Scientist: The surface this binder covers is a helix and its neighbouring loops on an EthD domain-containing protein from Sphingomonadaceae.

The target sequence is: MKMKLVALTRPQPGREAEYHDWYNNTHLPELVNKFGMAGAQRYKLAAKLMGSDENEFLAIYDIEADDPMAFLGAMGAAAQGGELTQSDAQDFGTCYTALFTEHGERVVPG

The starting minibinder, 84 residues long, is: SEKLKKLAELIVEYAISILKVLKDKQTPEQRFKAALNLIEGVINMVKPASPELSKEAEQQFYERLRELDPELYDKVMEEIRRRQ

Structure prediction before any mutation:
Amino acid sequence: MKMKLVALTRPQPGREAEYHDWYNNTHLPELVNKFGMAGAQRYKLAAKLMGSDENEFLAIYDIEADDPMAFLGAMGAAAQGGELTQSDAQDFGTCYTALFTEHGERVVPG
Amino acid sequence: SEKLKKLAELIVEYAISILKVLKDKQTPEQRFKAALNLIEGVINMVKPASPELSKEAEQQFYERLRELDPELYDKVMEEIRRRQ
Repeated sequence: MKMKLVALTRPQPGREAEYHDWYNNTHLPELVNKFGMAGAQRYKLAAKLMGSDENEFLAIYDIEADDPMAFLGAMGAAAQGGELTQSDAQDFGTCYTALFTEHGERVVPG
Repeated sequence: SEKLKKLAELIVEYAISILKVLKDKQTPEQRFKAALNLIEGVINMVKPASPELSKEAEQQFYERLRELDPELYDKVMEEIRRRQ
């Protein structure tokens, strides 16, 4: 099934360069390659239409796998085994990370 | 099931691994906010599969937090009790 791992994050104040370096050059490639993801893309907040969220960056990871819970378990096991590179330059007090499966059909221009 | 219990344990350990990285590098307020966000994440990752296991995962997180950082644990528990 197709899934999206969605992360809304922001850097700790004053650590923007460290956060982006880790995210772009370590975190994103590490997740894609270790878990066989189809790809990932980061996005910068351009405008907030509504909401109280304070995060500034979005990452969307493209995943095709059989079981969302098993996929989360694989990520947890890698973290427990020290296989993931963590960074304290990300604000973990405000981050949002969630795994979504498809719901309904894709809508295209009629 | 035993797979779901193992998943819950791994999710808790993932959250704890983040707090370990923060322990000597972040202010007490930053670590407090991170801990509150992480426990909510633990609860919400497990709850769709099993509300019962979600409650167990929450308690396991508190036990692991107490082992890692007793002062942070006290602050977190104070806040959790206030919200109840």

Colleague: The structures and binding effects are all computed, not measured, and may be mistaken. Each mutant is compared with the template, the best design so far.

Scientist: Should K25H go into affinity maturation?

Colleague: No, it is predicted to undermine binding. This loop lysine rests against target D88. Histidine keeps that contact and adds a hydrogen bond, while binder Q26 loses one to D88 and settles against target Q12. That exchange doesn't clearly explain the decline.

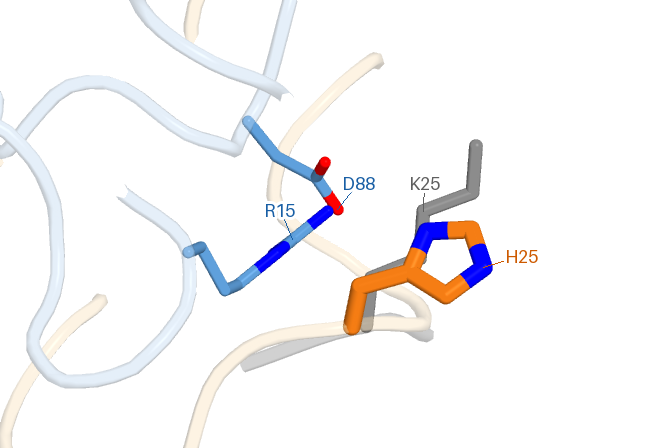
K25H beside target R15 and D88, with the old side chain gray, the new one orange and target residues blue. Here and below, any dashes link polar atoms that lie close in one sampled model; some don't hold up in repeat predictions, and the text doesn't count them.

Scientist: Should I worry about K6E?

Colleague: No, predicted binding is unchanged. Neither side chain at this first-helix position makes lasting contact with the target, which probably makes the charge reversal harmless. Neutral mutations aren't carried forward.

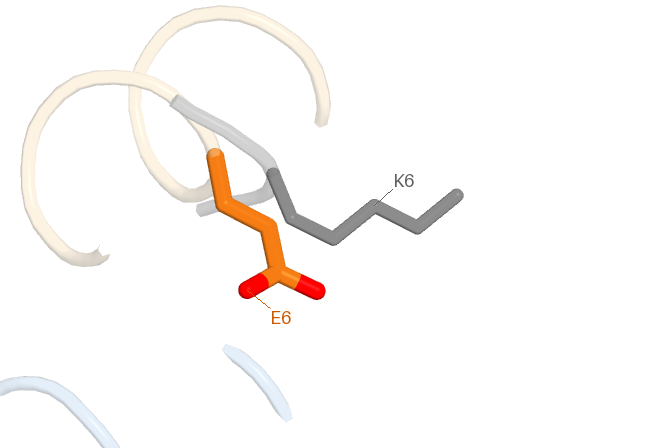
K6E, with no target residue close enough to draw.

Scientist: Does Q26Y gain or lose affinity?

Colleague: Neither, in the predictions. The loop glutamine hydrogen-bonds to target Q12 and D88. Tyrosine still bonds to Q12, leans on D88 and bonds to the target backbone at Q90 and F92, while binder L10 loses target G76. The changes may cancel.

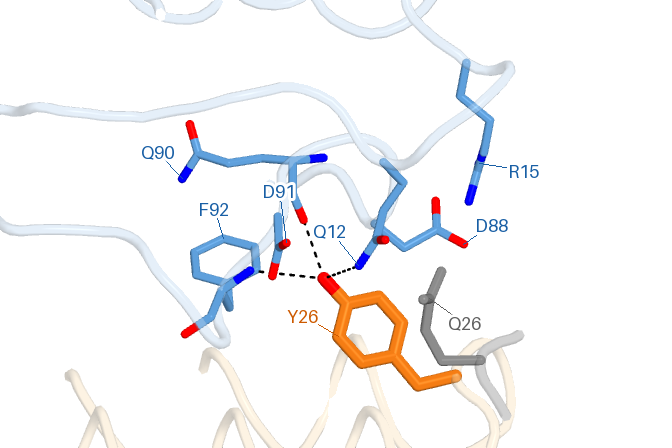
Q26Y among target Q12, D88, Q90 and F92.

Scientist: Is M45A worth including?

Colleague: Yes, it is predicted to boost binding greatly, and becomes the template. On the second helix, methionine only grazes target M69, and alanine only grazes L72. Elsewhere, binder Y14 gains target M75 and L84, and binder I18 gains Q86, although binder Q26 loses hydrogen bonds. Removing bulk may let the binder settle more snugly.

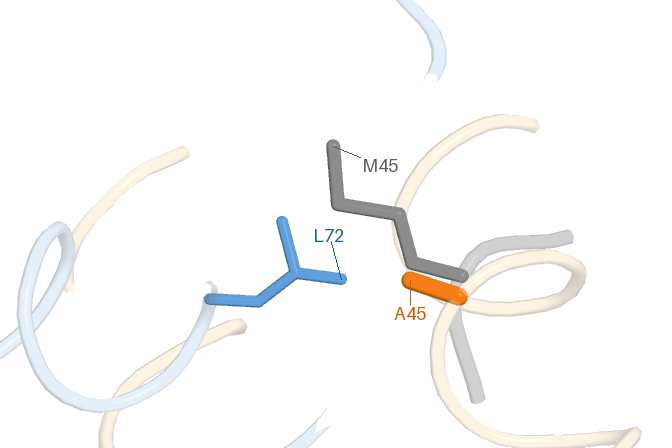
M45A near target L72.

Scientist: Is L10Y a cause for concern?

Colleague: Yes, binding is predicted to worsen. Both side chains reach from the first helix to target G73, G76 and A77. With tyrosine, however, binder L4 and I11 lose target M69, and binder L7 trades A70 for L72. The larger ring may nudge its neighbours out of place.

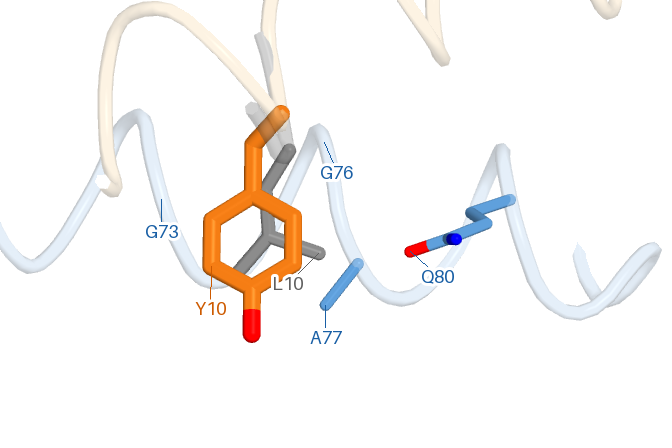
L10Y against target G73, G76, A77 and Q80.

Scientist: How does Q30R compare with the template?

Colleague: Computed affinity is conserved. This second-helix glutamine hydrogen-bonds to target Q12, whereas arginine simply lies against it. Binder Q26 regains a bond to target D88, perhaps compensating.

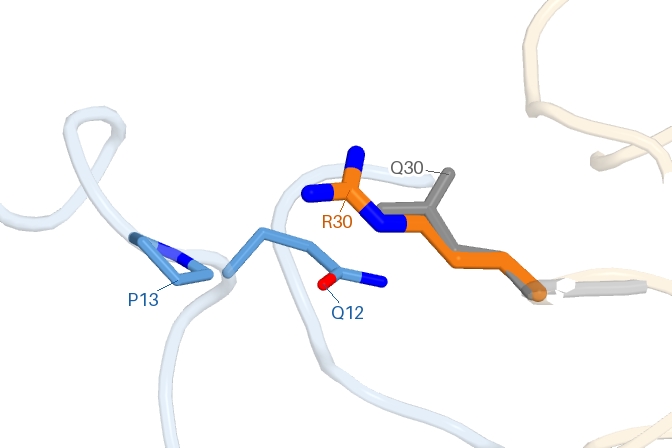
Q30R beside target Q12 and P13.

Scientist: Should Y14L go forward?

Colleague: No, it is expected to weaken binding. The first-helix tyrosine spans target M75, G76 and L84, while leucine reaches only M75. Binder I18 also loses target Q86. New hydrogen bonds from binder S17 and Q26 apparently cannot replace the ring's broad coverage.

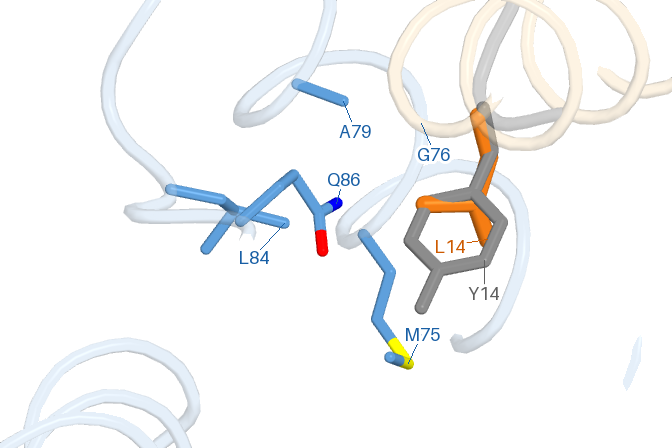
Y14L among target M75, G76, A79, L84 and Q86.

Scientist: Should I be uneasy about L7N?

Colleague: No, it is predicted to enhance binding, and joins M45A in the template. Leucine, on the first helix, touches target M69 and A70. Asparagine touches M69 and G73, and binder I18 loses target Q86. These small shifts leave the gain unexplained.

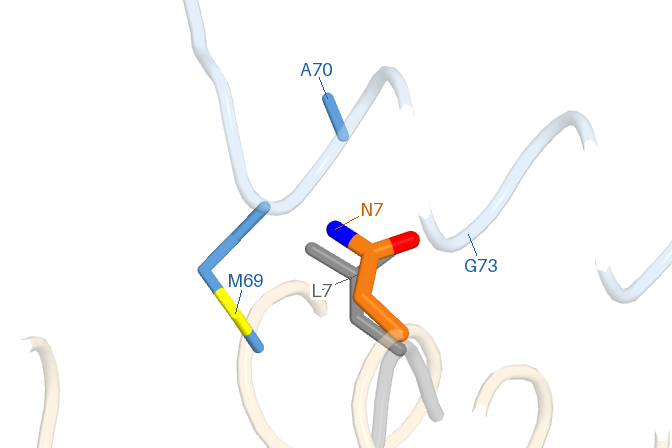
L7N beside target M69, A70 and G73.

Scientist: Does N7H raise or lower affinity?

Colleague: Neither, as modelled. Histidine keeps target M69 and swaps G73 for A70, so touching G73 from here seems dispensable.

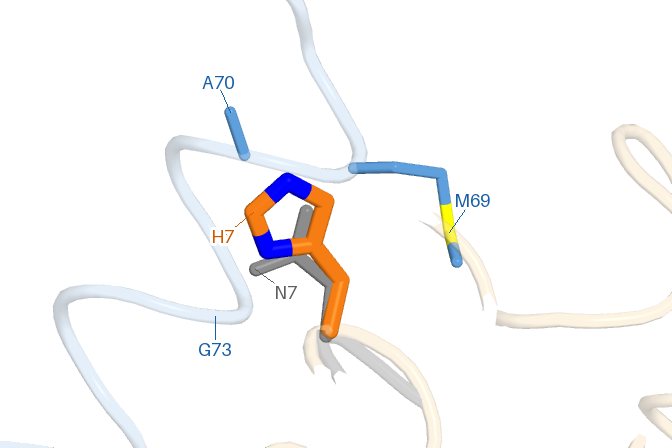
N7H beside target M69, A70 and G73.

Scientist: Does Q26G belong in the design?

Colleague: It's optional, as predicted binding is unaffected. Glutamine rests on target D88 and hydrogen-bonds to its backbone, while glycine makes no persistent contact. Binder V21 loses target S87, but binder Y14 and I18 pick up Q86, possibly offsetting the losses.

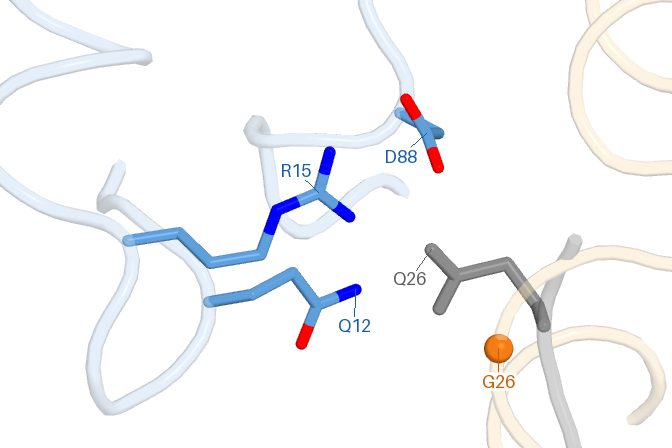
Q26G near target Q12, R15 and D88.

Scientist: Need I worry about N37W?

Colleague: Yes, binding is predicted to worsen sharply. From the second helix, asparagine touches target G93 and hydrogen-bonds to the backbone of F92 and C95. Tryptophan covers G93, T94 and C95 and keeps the C95 bond, but loses the one to F92. Binder S17 gains a bond to target Q86. A compact amide, able to both donate and accept hydrogen bonds, probably suits this backbone better than a bulky ring.

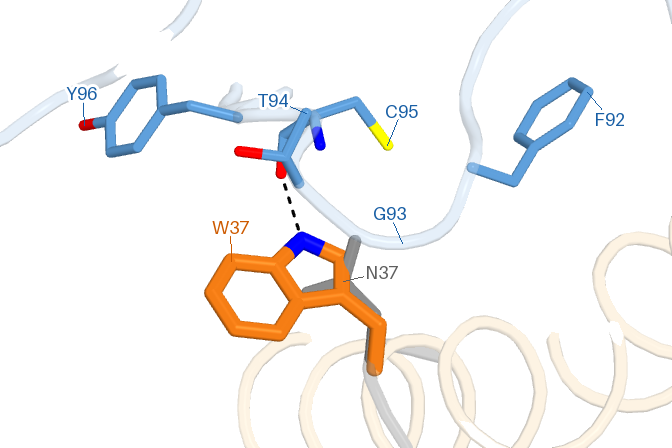
N37W along target F92, G93, T94 and C95.

Scientist: Which way does N7I move affinity?

Colleague: Predicted affinity holds steady. Isoleucine meets target M69 and G73 just as asparagine does, so polarity seems unnecessary here. Binder I18 gains target Q86, while binder I11 loses M69 and binder V21 loses S87.

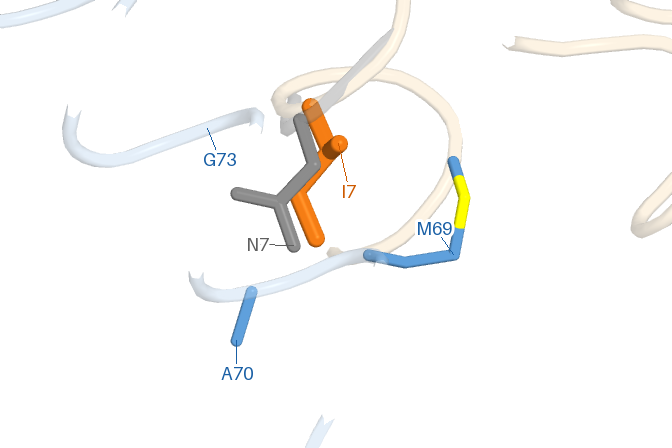
N7I beside target M69, A70 and G73.

Scientist: Should Q30R go into the current template?

Colleague: It's optional, with no predicted effect on binding. Glutamine now only brushes target Q12. Arginine makes fuller contact there, while binder V21 loses target S87.

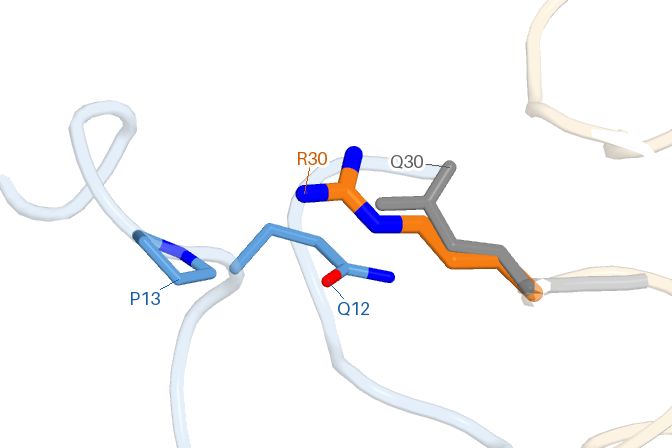
Q30R near target Q12 and P13.

Scientist: Is K33R anything to worry about?

Colleague: No, it is expected to leave binding alone. Both side chains are positive, and both merely skim target G93 from the second helix.

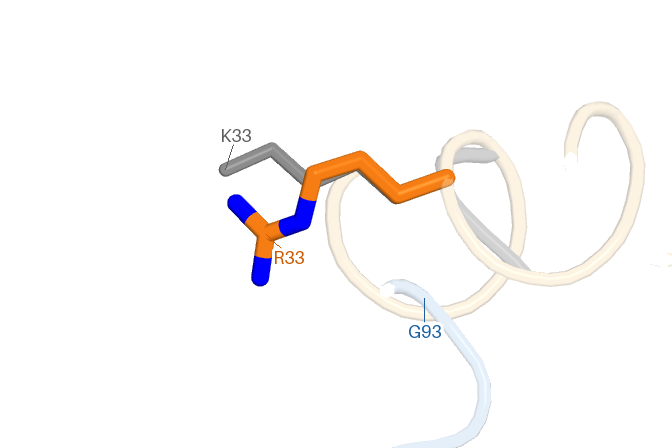
K33R near target G93.

Scientist: Does the A34Y mutant gain or lose affinity?

Colleague: It loses a great deal of predicted affinity. This second-helix alanine sits against target F92. Tyrosine adds G93 and a hydrogen bond to target Q12, but binder N37 loses its G93 contact and C95 backbone bond, and binder Y14 loses target L84. The ring probably crowds a close fit.

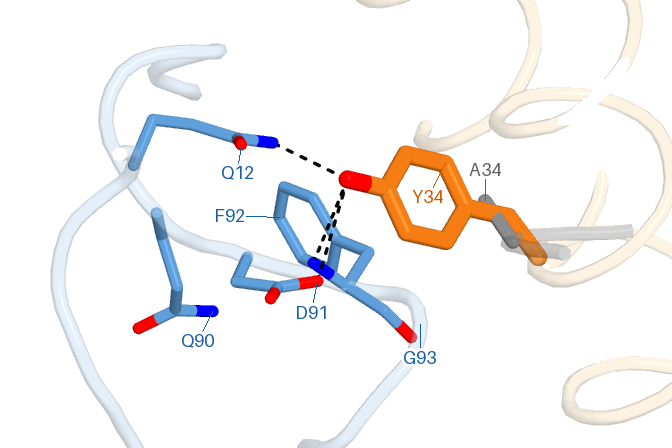
A34Y among target Q12, F92 and G93.

Scientist: Should A45G be carried forward?

Colleague: No, it is predicted to undermine binding severely. Alanine lightly touches target M69 and L72, and glycine holds neither. Binder L4 and N7 lose target M69, and N7 also loses G73, though binder E9 and I18 gain contacts. Glycine's flexibility may loosen the helix, so this position seems to need something small that still favors helix.

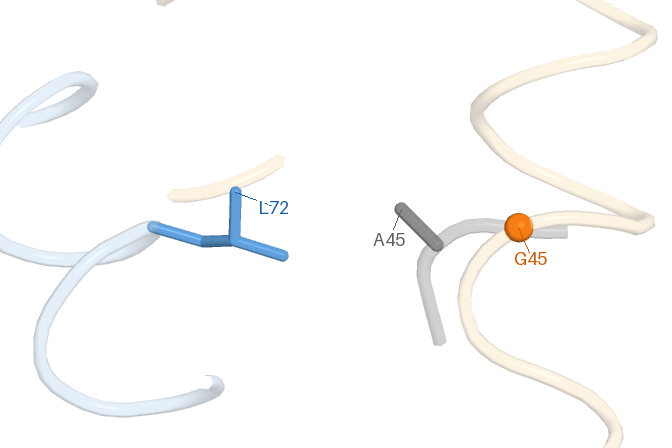
A45G near target L72.

Scientist: Should N7K concern me?

Colleague: Yes, modelled binding weakens. Lysine keeps target M69, trades G73 for A70 and forms a salt bridge with target D67. Histidine makes the same trade harmlessly, so the contacts don't explain it. Perhaps partly burying a charge costs more than the bridge repays.

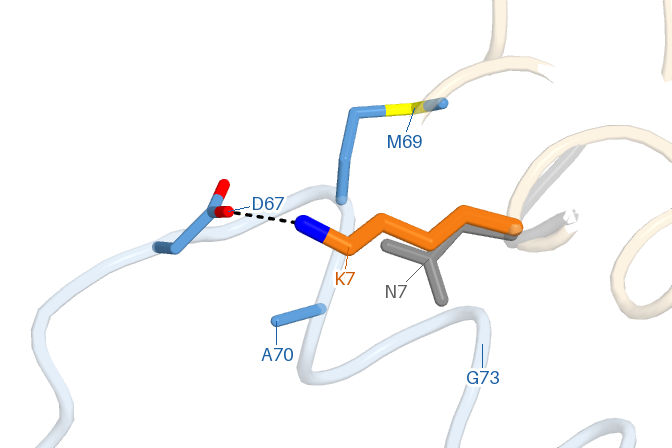
N7K beside target D67, M69, A70 and G73.

Scientist: What does L4V do to affinity?

Colleague: It is predicted to be conserved. Leucine and valine both meet target M69 from the start of the first helix, so the smaller hydrophobic side chain seems sufficient.

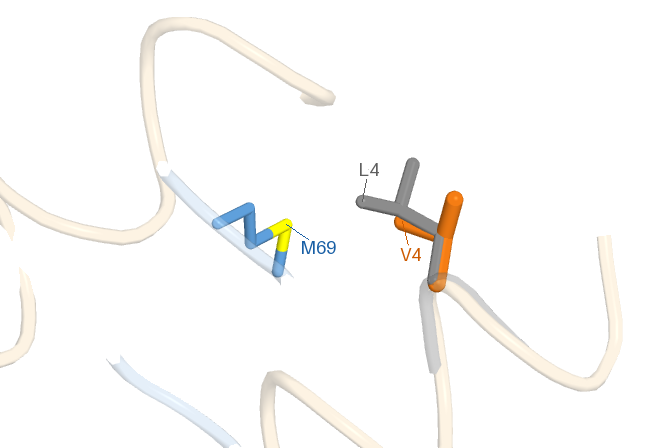
L4V beside target M69.

Scientist: Is I11D one to include?

Colleague: No, predicted binding falls steeply. The first-helix isoleucine nestles against target M69 and L72. Aspartate retains only M69, while binder L4 and N7 lose their hold on the target helix. A charge on this greasy patch probably sheds water with nothing to pair with.

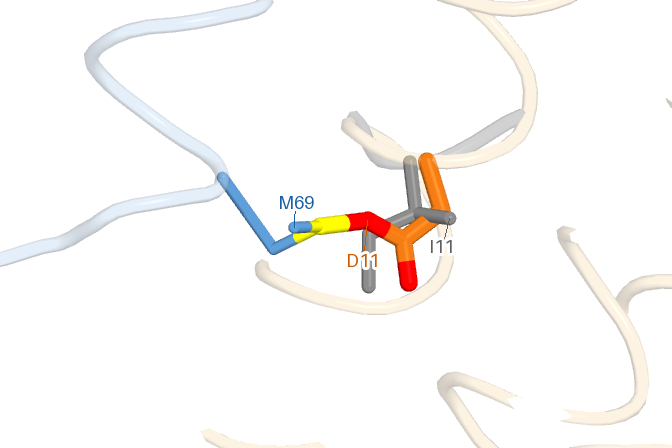
I11D beside target M69, with the old binder laid onto the new pose.

Scientist: Which design comes out best?

Colleague: The one carrying M45A and L7N, which is predicted to bind far better than the start and has a confidently modelled interface.

Its sequence is: SEKLKKNAELIVEYAISILKVLKDKQTPEQRFKAALNLIEGVINAVKPASPELSKEAEQQFYERLRELDPELYDKVMEEIRRRQ

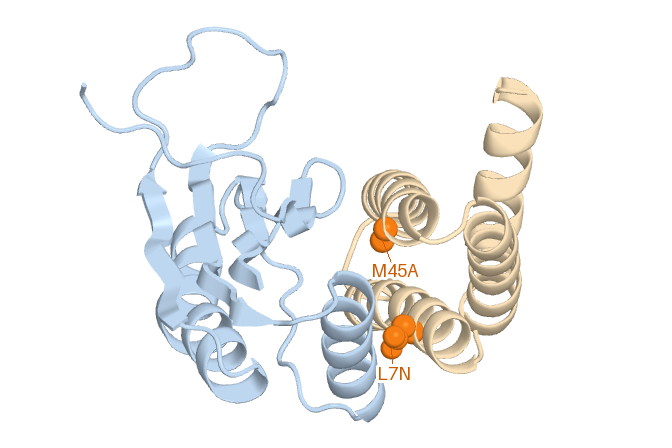
The final complex, with the target pale blue, the binder pale orange and the L7N and M45A side chains as orange spheres.

Scientist: So what does this target want from a binder?

Colleague: Along the target helix, the predictions favor fitted, mostly hydrophobic side chains on the binder: isoleucine at 11 against target M69 and L72, leucine rather than tyrosine at 10, and tyrosine rather than leucine at 14. At 45 they strongly favor alanine over bulky methionine or flexible glycine. Position 4 accepts leucine or valine, and 7 takes asparagine, histidine or isoleucine ahead of leucine or lysine.

At the target loop from F92 to C95, they favor a small side chain at binder position 34 and asparagine at 37 to hydrogen-bond with the backbone. Lysine beats histidine at 25, while 6, 26, 30 and 33 tolerate the changes tried. Above all, the predictions argue against big rings at 34 and 37, glycine at 45 and a negative charge at 11.